# Designing a minibinder against an HPt domain-containing protein

Our target is an HPt domain-containing protein from Alphaproteobacteria.

Target sequence: MFDRPYFDNQRTAFGDEKIARFLSMFVHELSQRRAALDVAARCGRRQELADHAHAVASVAGSLGFMTLVTIGRRLEEEVAELPADELNDALGEFRQAITAATGVAVGLADEMADEMADGADAGRHASDT

Starting binder sequence: MPYASRWVELLAEIVEDVVEKHPGDKEVLRNLREFLRRMRGSFDGERIRELEEELEEAEAKAQ

The predicted pose of the binder on its target:
């Protein structure tokens, strides 16, 4: 679940320009963390998996990506003790949550770009060609 | 502790902007400090703690 009211409140509190930059960095962060998860999983480094899950959940929470928070926190809590089969399933779920959050984040960035352009065009004045 | 991450640079810009635009607004300053506290778990905590201290000073000056 993406908490749209919470996200919109951060836009009001910190300004659309800053939040748009934050969102762009979030998309990049998710891409880097997904790649790092694959490496840590292949190497069997469970503490690194926990660290990545922790970092993703923290940033996701700052923007209102609550499904990603829930899944990341669960993985962080369980990764040390999960049997290998269950660990692979949990990592699959986490990667899917990252992909879904990335799609939502890109969509939000597109929406914000439109809204910021509309606001700059106040009064419906198309002055130049 | 020689590098500034893109995250820390953006957070520092947000802190500067909020303190400049809302110097007496304890609610906004507190919200920003809570936002930074959540980010500490993801990044270099020493850098983020320095920003939190700047906000504490700004909150203390907000009468």
């Amino acid at each position: 679940m993406f908490d749209r009211p919470y996200f919109d409140n951060q836009r009001t509190a910190f300004g659309d320009e800053k939040i748009a930059r934050f969102l762009s960095m979030f998309v990049h962060e998710l891409s880097q963390r997904r790649a790092a998860l694959d490496v840590a999983a292949r190497c069997g480094r469970r503490q690194e998996l926990a660290d990545h899950a922790h970092a993703v959940a923290s940033v996701a929470g700052s923007l209102g990506f609550m499904t990603l928070v829930t899944i990341g926190r669960r993985l962080e809590e369980e990764v040390a003790e999960l049997p290998a089969d269950e660990l692979n399933d949990a990592l699959g779920e986490f990667r899917q949550a990252i992909t879904a959050a990335t799609g939502v984040a890109v969509g939000l960035a597109d929406e914000m770009a439109d809204e910021m352009a509309d606001g700059a065009d106040a009064g419906r004045h198309a002055s130049d060609t | 502790m020689p590098y500034a991450s893109r995250w820390v640079e953006l957070l520092a810009e947000i802190v500067e902007d909020v303190v400049e635009k809302h110097p007496g607004d304890k609610e906004v300053l507190r919200n920003l400090r809570e936002f930074l506290r959540r980010m500490r778990g993801s990044f270099d905590g020493e850098r983020i703690r320095e920003l939190e201290e700047e906000l504490e000073e700004a909150e203390a000056k907000a009468q």

Every structure and binding effect we discuss here is computed, and none has been measured.

## The binder's first and second helices

We begin with D17->N in the binder's first helix and R38->E in its second. The predicted effect on binding, judged against the starting design, is a reduction. One change removes a negative charge and the other turns a positive charge negative, but neither design can be placed reliably on the target, so contacts offer no explanation. The starting design remains our template, the best design so far and the one we build on.

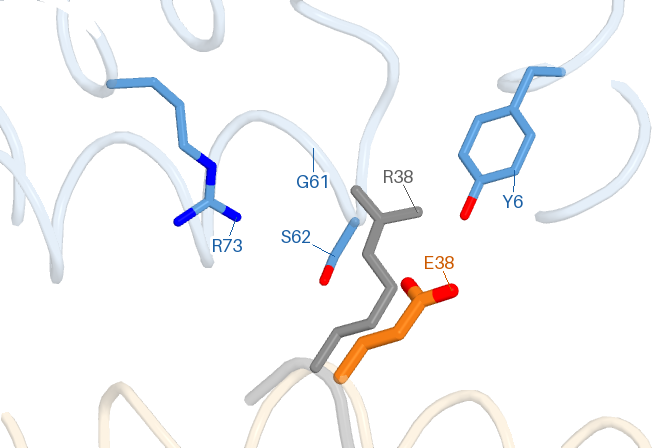
The binder's R38->E change, with the old side chain in gray, the new one in orange, and target residues Y6, G61, S62 and R73 in blue. Here and below, any dashes link polar atoms that lie close in one sampled model; only those that persist from model to model count as bonds in the text.

Next come D17->M, N31->Q and F35->E, which together decrease the binder's predicted affinity. The second helix trades an aromatic ring for an acid at position 35, but without a dependable pose we cannot say what that ring was doing.

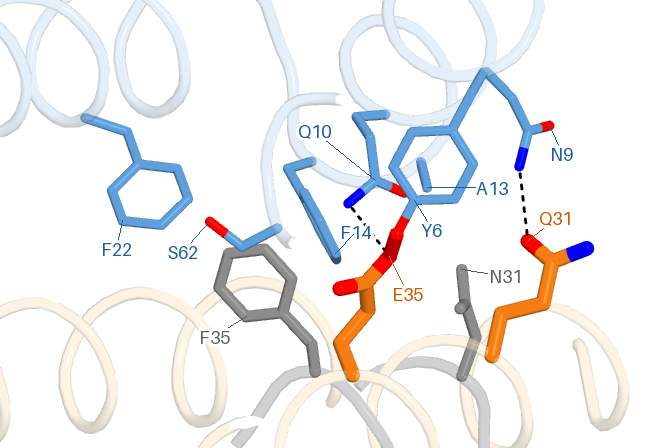
The binder's F35->E and N31->Q changes, with target residues Y6, N9, Q10, A13, F14, F22 and S62.

The variant with R6->Q, I14->M and R38->L is predicted to bind more avidly than the template. Now we have a pose to read. On the first helix, M14 lies against the target's F14 and K18, while Q6 just grazes the target's M25. On the second, L38 rests on the target's S62. Shedding two arginines and offering suitable nonpolar surface may help the helices settle, though we cannot credit any one change. All three go into the template.

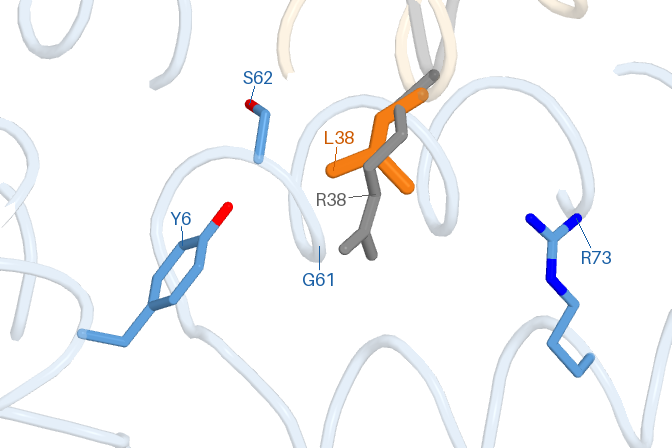
The binder's R38->L change, with target residues Y6, G61, S62 and R73.

## Around the target's F14 and F22

Bearing W7->I, D17->N and L38->D, the binder is expected to bind less strongly. Look at what the template's W7 does: it nestles among the target's F22, M25, F26 and V59 and hydrogen bonds to the target's E29. Isoleucine has neither that reach nor a side-chain donor. Aspartate at 38 also puts a charge where leucine met the target's S62, whereas D17 only brushed the target's K18. The variant has no reliable pose, and the lost packing is a plausible cause.

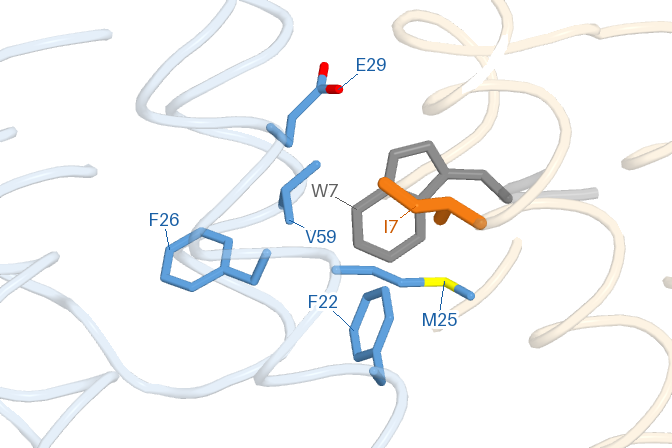
The binder's W7->I change, with target residues F22, M25, F26, E29 and V59.

The binder with E13->R and F43->M should, by prediction, bind less avidly than the template. Its E13 formed a salt bridge with the target's R21, so arginine here would set like charges face to face. Its loop residue F43 leaned on the target's V59, a contact that flexible methionine may hold less well. Either could explain why the pose becomes uncertain.

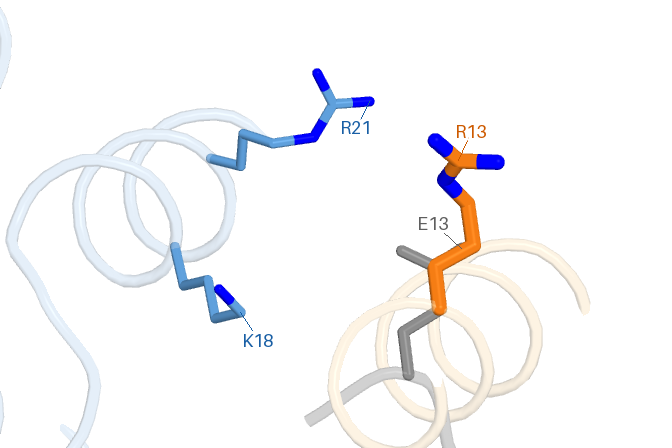
The binder's E13->R change, with target residues K18 and R21.

With L10->W and L38->S in place, the modelled binder underperforms the template. The template's L10 fits against the target's K18, R21 and F22, and tryptophan may be too bulky there. Serine at 38, meanwhile, offers less surface to the target's S62. This variant cannot be placed with confidence, so both remain suspects.

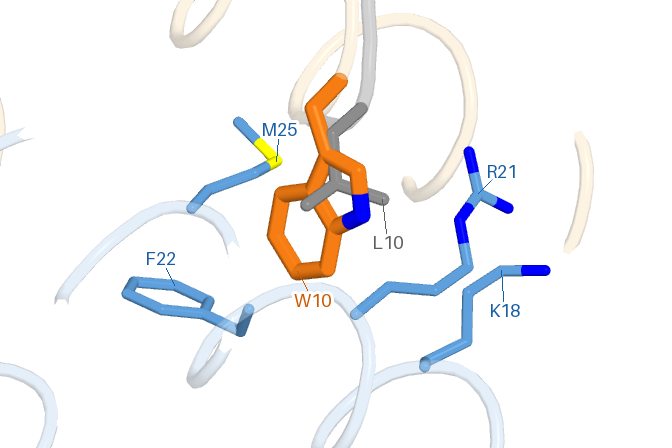
The binder's L10->W change, with target residues K18, R21, F22 and M25.

Now take E13->Y, N31->R and L32->H. Their computed effect on binding is a reduction. Tyrosine cannot keep the salt bridge to the target's R21. In the template, L32 covers the target's F14, and N31 skims the target's N9, Q10, A13 and F14. Arginine and histidine may be too polar for the surroundings of that ring, although we have no trustworthy new pose to check.

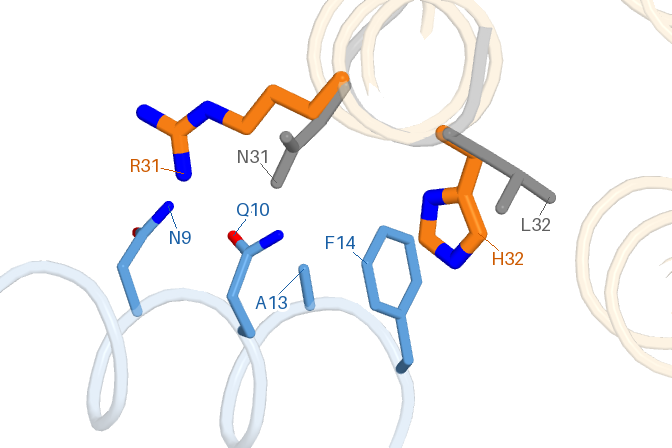
The binder's N31->R and L32->H changes, laid onto the earlier design's pose, with target residues N9, Q10, A13 and F14.

Within the binder, L10->Q, F35->Q and G41->H lower the predicted affinity. The template's L10 and F35 both touch the target's F22, and F35 also reaches the target's F14 and S62. Glutamines would bring polar amides onto that largely hydrophobic surface, which may be why no clear pose survives. Histidine also adds bulk where G41 only just met the target's H54.

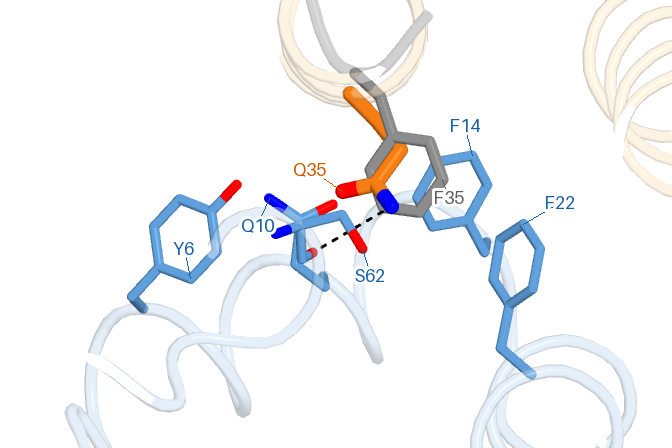
The binder's F35->Q change, with target residues Y6, Q10, F14, F22 and S62.

What about W7->Y with L10->F? This variant is predicted to bind about as well as the template. Y7 loses the target's F26, but keeps its F22, M25 and V59, and both touches and hydrogen bonds to its E29. F10 keeps leucine's partners and adds the target's M25. The pair seems to preserve the essential chemistry, an aromatic donor beside a hydrophobic neighbor. The template keeps W7 and L10.

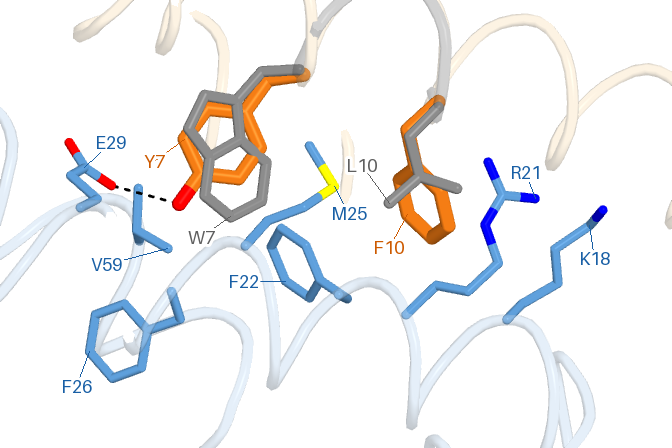
The binder's W7->Y and L10->F changes, with target residues K18, R21, F22, M25, F26, E29 and V59.

## Beside the target's H54 and A55

Bearing S42->A alone, the binder is predicted to bind more strongly. This position, at the end of the second helix, sits against the target's A55 both before and after. Alanine probably suits that methyl group better than a hydroxyl does, and it also favors a helix. Elsewhere, the binder's Y3 loses a hydrogen bond to the target's H28, yet the balance is favorable, and A42 joins the template.

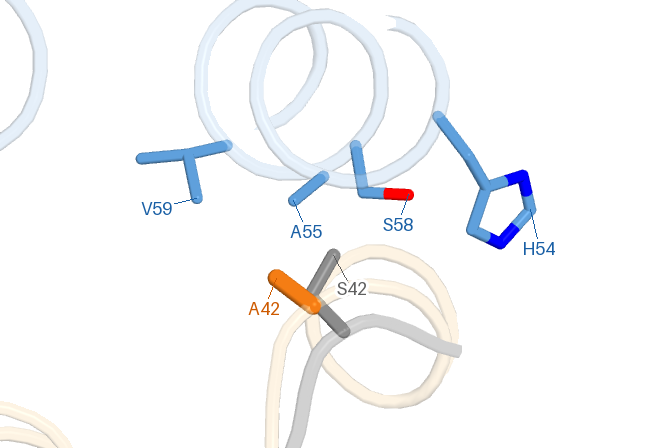
The binder's S42->A change, with target residues H54, A55, S58 and V59.

One position back, the binder with G41->S is expected to bind about as avidly as the template. Glycine's backbone hydrogen bond to the target's H54 gives way to a hydrogen bond from serine to the target's S58. That looks like an even trade, and G41 stays.

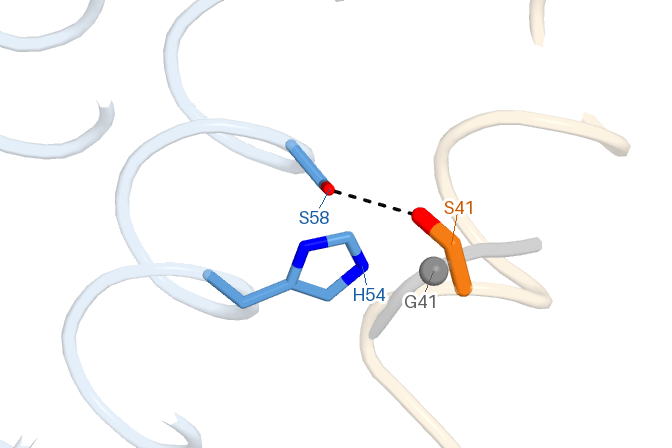
The binder's G41->S change, with target residues H54 and S58.

## The binder's N-terminal loop and second helix

With M1->F in place, the binder roughly matches the template in predicted binding. M1 has no steady partner in this template, whereas phenylalanine reaches the target's E29, Q32, R33, A36 and H52. The binder's F43 also picks up the target's E29. The contacts don't explain why this brings no gain; perhaps pinning down a mobile chain end has its own cost. We keep M1.

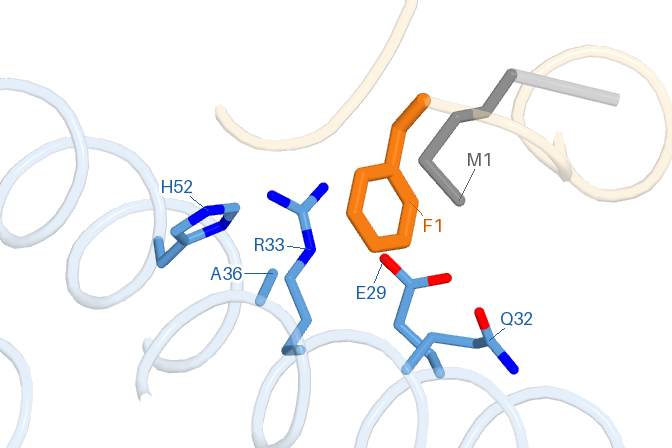
The binder's M1->F change, with target residues E29, Q32, R33, A36 and H52.

For N31->H with G41->L, the predicted effect on binding is a reduction. H31 keeps asparagine's contact with the target's F14 and adds a hydrogen bond to the target's Q10, which the binder's F35 now touches too. L41 retains the backbone hydrogen bond to the target's H54. Nothing here accounts for the decline, so notice that an extra hydrogen bond is no guarantee of progress.

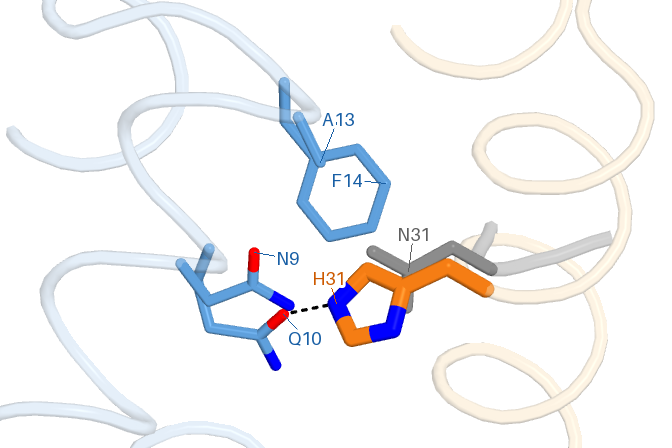
The binder's N31->H change, with target residues N9, Q10, A13 and F14.

The variant carrying Y3->L and N31->L is predicted to bind much as the template does. In the loop, position 3 shifts from the target's Q32 to its H28 and E29. Where N31 rested on the target's F14, leucine makes only glancing contact with its N9, A13 and F14, and the binder's F35 gains the target's Q10. These rearrangements may simply cancel, and neither change is kept.

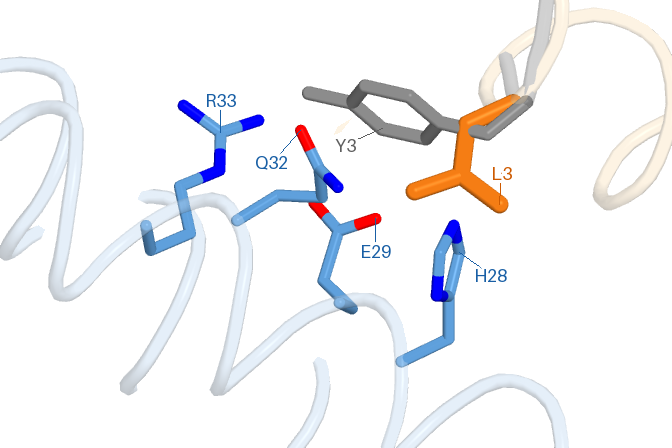
The binder's Y3->L change, with target residues H28, E29, Q32 and R33.

Bearing N31->M and F35->I, the binder is predicted to bind far more strongly. Where asparagine rested on the target's F14, methionine stretches across its N9, Q10, A13 and F14. I35 holds the same target partners as the ring it replaces: F14, F22 and S62.

The effects spread, too. The binder's M14 reaches the target's F22, its D17 forms a salt bridge with the target's K18, and its Y3 regains the hydrogen bond to the target's H28. Against that, its W7 and M39 lose packing with the target's E29 and F22, respectively. A long, flexible side chain at 31 and a more compact one at 35 may let the helices seat more closely, but the credit belongs to the pair. Both enter the template.

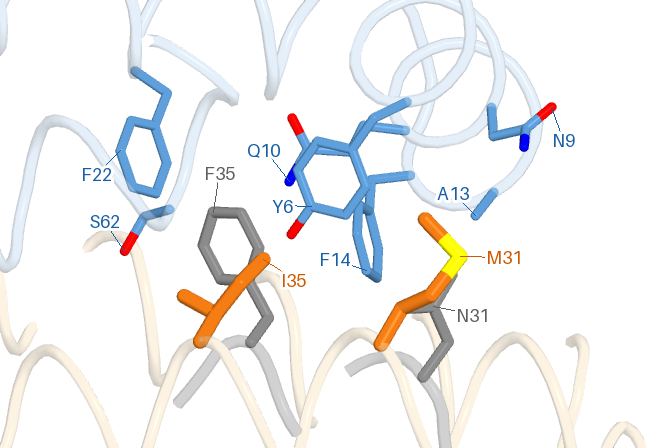
The binder's F35->I and N31->M changes, with target residues Y6, N9, Q10, A13, F14, F22 and S62.

## Around the target's E29 and S58

The binder with Y3->L alone is expected to bind about as avidly as this new template. Leucine gives up the hydrogen bond to the target's H28 and the contact with its Q32, but lies against its H28 and E29, while the binder's Q6 settles onto the target's M25. That hydrogen bond therefore seems dispensable, although Y3 stays.

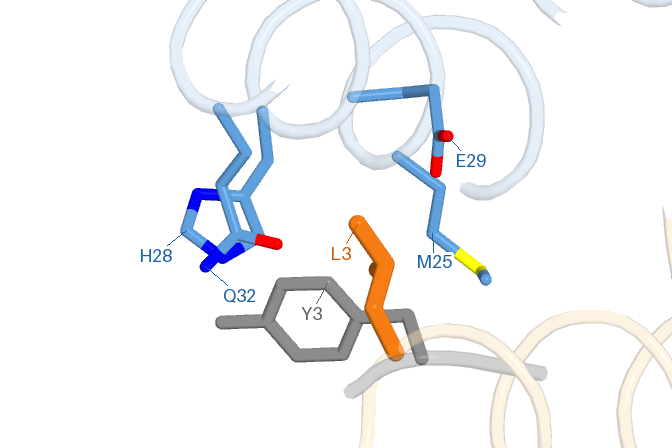
The binder's Y3->L change, with target residues M25, H28, E29 and Q32.

With M1->N, Q6->L and W7->V in place, the binder underperforms the template in the predictions. Position 1 loses the contact it now has with the target's R33, and position 6 loses its light touch on the target's R21 and M25. Valine at 7 keeps only the target's M25, leaving its F22, F26 and V59 and the hydrogen bond to its E29. Contacts shift elsewhere in both directions: the target's F22, for instance, loses the binder's M14 and gains its M39. The missing ring is the likeliest cause, though this variant doesn't isolate it.

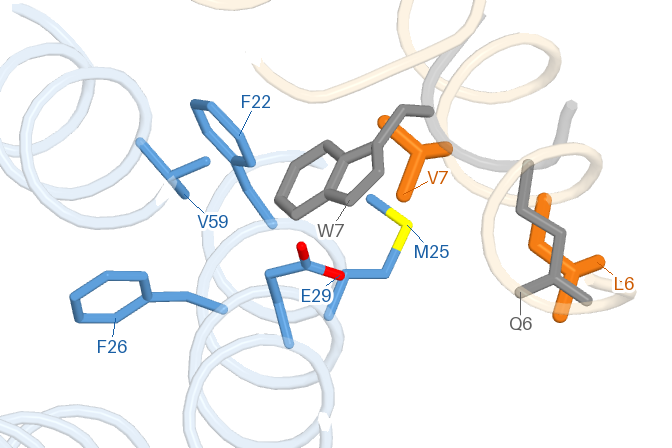
The binder's W7->V and Q6->L changes, with target residues F22, M25, F26, E29 and V59.

Consider P2->H with L38->S. Judged against the template, the computed effect on binding is a reduction. Neither residue at position 2 holds a steady contact. L38 covers the target's G61 and hydrogen bonds through its own backbone to the target's S58; serine instead bonds to the backbone of S58 and touches the target's S62. Losing leucine's nonpolar bulk may be the cost, though removing proline could also loosen the loop.

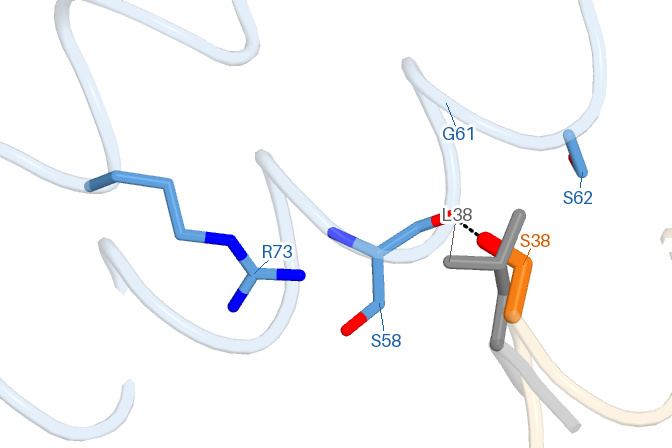
The binder's L38->S change, with target residues S58, G61, S62 and R73.

In the loop after the second helix, F43->Y decreases the binder's predicted affinity. Phenylalanine lies against the target's E29 and V59, and tyrosine exchanges that packing for a hydrogen bond to E29. The added hydroxyl may pull the ring out of position, with the new bond too little to repay the loss. The template keeps F43.

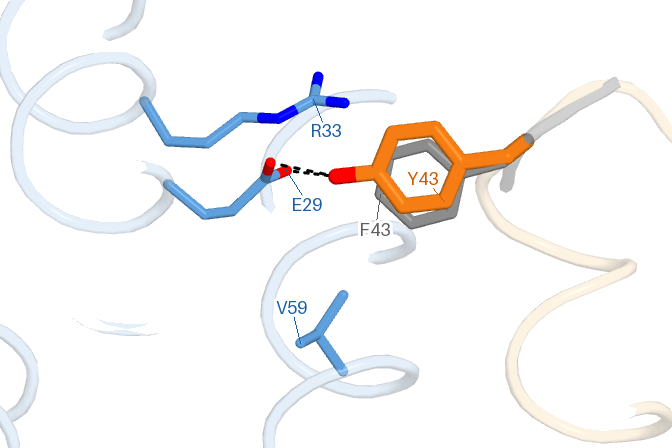
The binder's F43->Y change, with target residues E29, R33 and V59.

## The interface as a whole

The best design overall carries R6->Q, I14->M, N31->M, F35->I, R38->L and S42->A. It is predicted to bind far better than the starting design, and its modelled interface is confident.

Final binder sequence: MPYASQWVELLAEMVEDVVEKHPGDKEVLRMLREILRLMRGAFDGERIRELEEELEEAEAKAQ

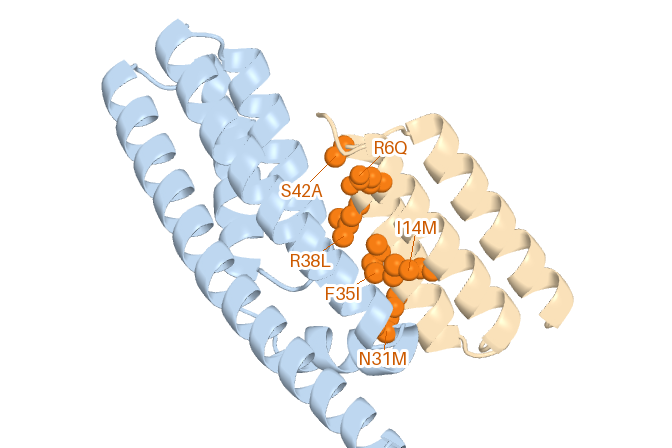
The whole final complex, with the target in pale blue, the binder in pale orange, and side chains that differ from the start as orange spheres.

So what does this target want? The predictions favor hydrophobic cover over its F14 and F22, supplied by the binder's L10, M14, V18, M31, L32 and I35, with methionine at 31 and isoleucine at 35 especially favored as a pair. At binder position 7, they favor an aromatic side chain that can also donate a hydrogen bond to the target's E29: tryptophan, or tyrosine when accompanied by F10.

Along the target's stretch from H54 to S62, they favor a binder with leucine at 38, a small residue at 41, alanine at 42 and phenylalanine at 43. The binder's acidic E13 and D17 complement the target's R21 and K18, while binder positions 1 and 3 accept the other hydrophobic residues tried without clear gain.

As for what to avoid, single changes argue against a hydroxyl at binder position 42 or 43. With less certainty, because the changes came in groups, the predictions also disfavor smaller aliphatic residues at 7, loss of the acid at 13, bulky residues at 41, tryptophan at 10, and polar or charged side chains at 10, 32, 35 and 38.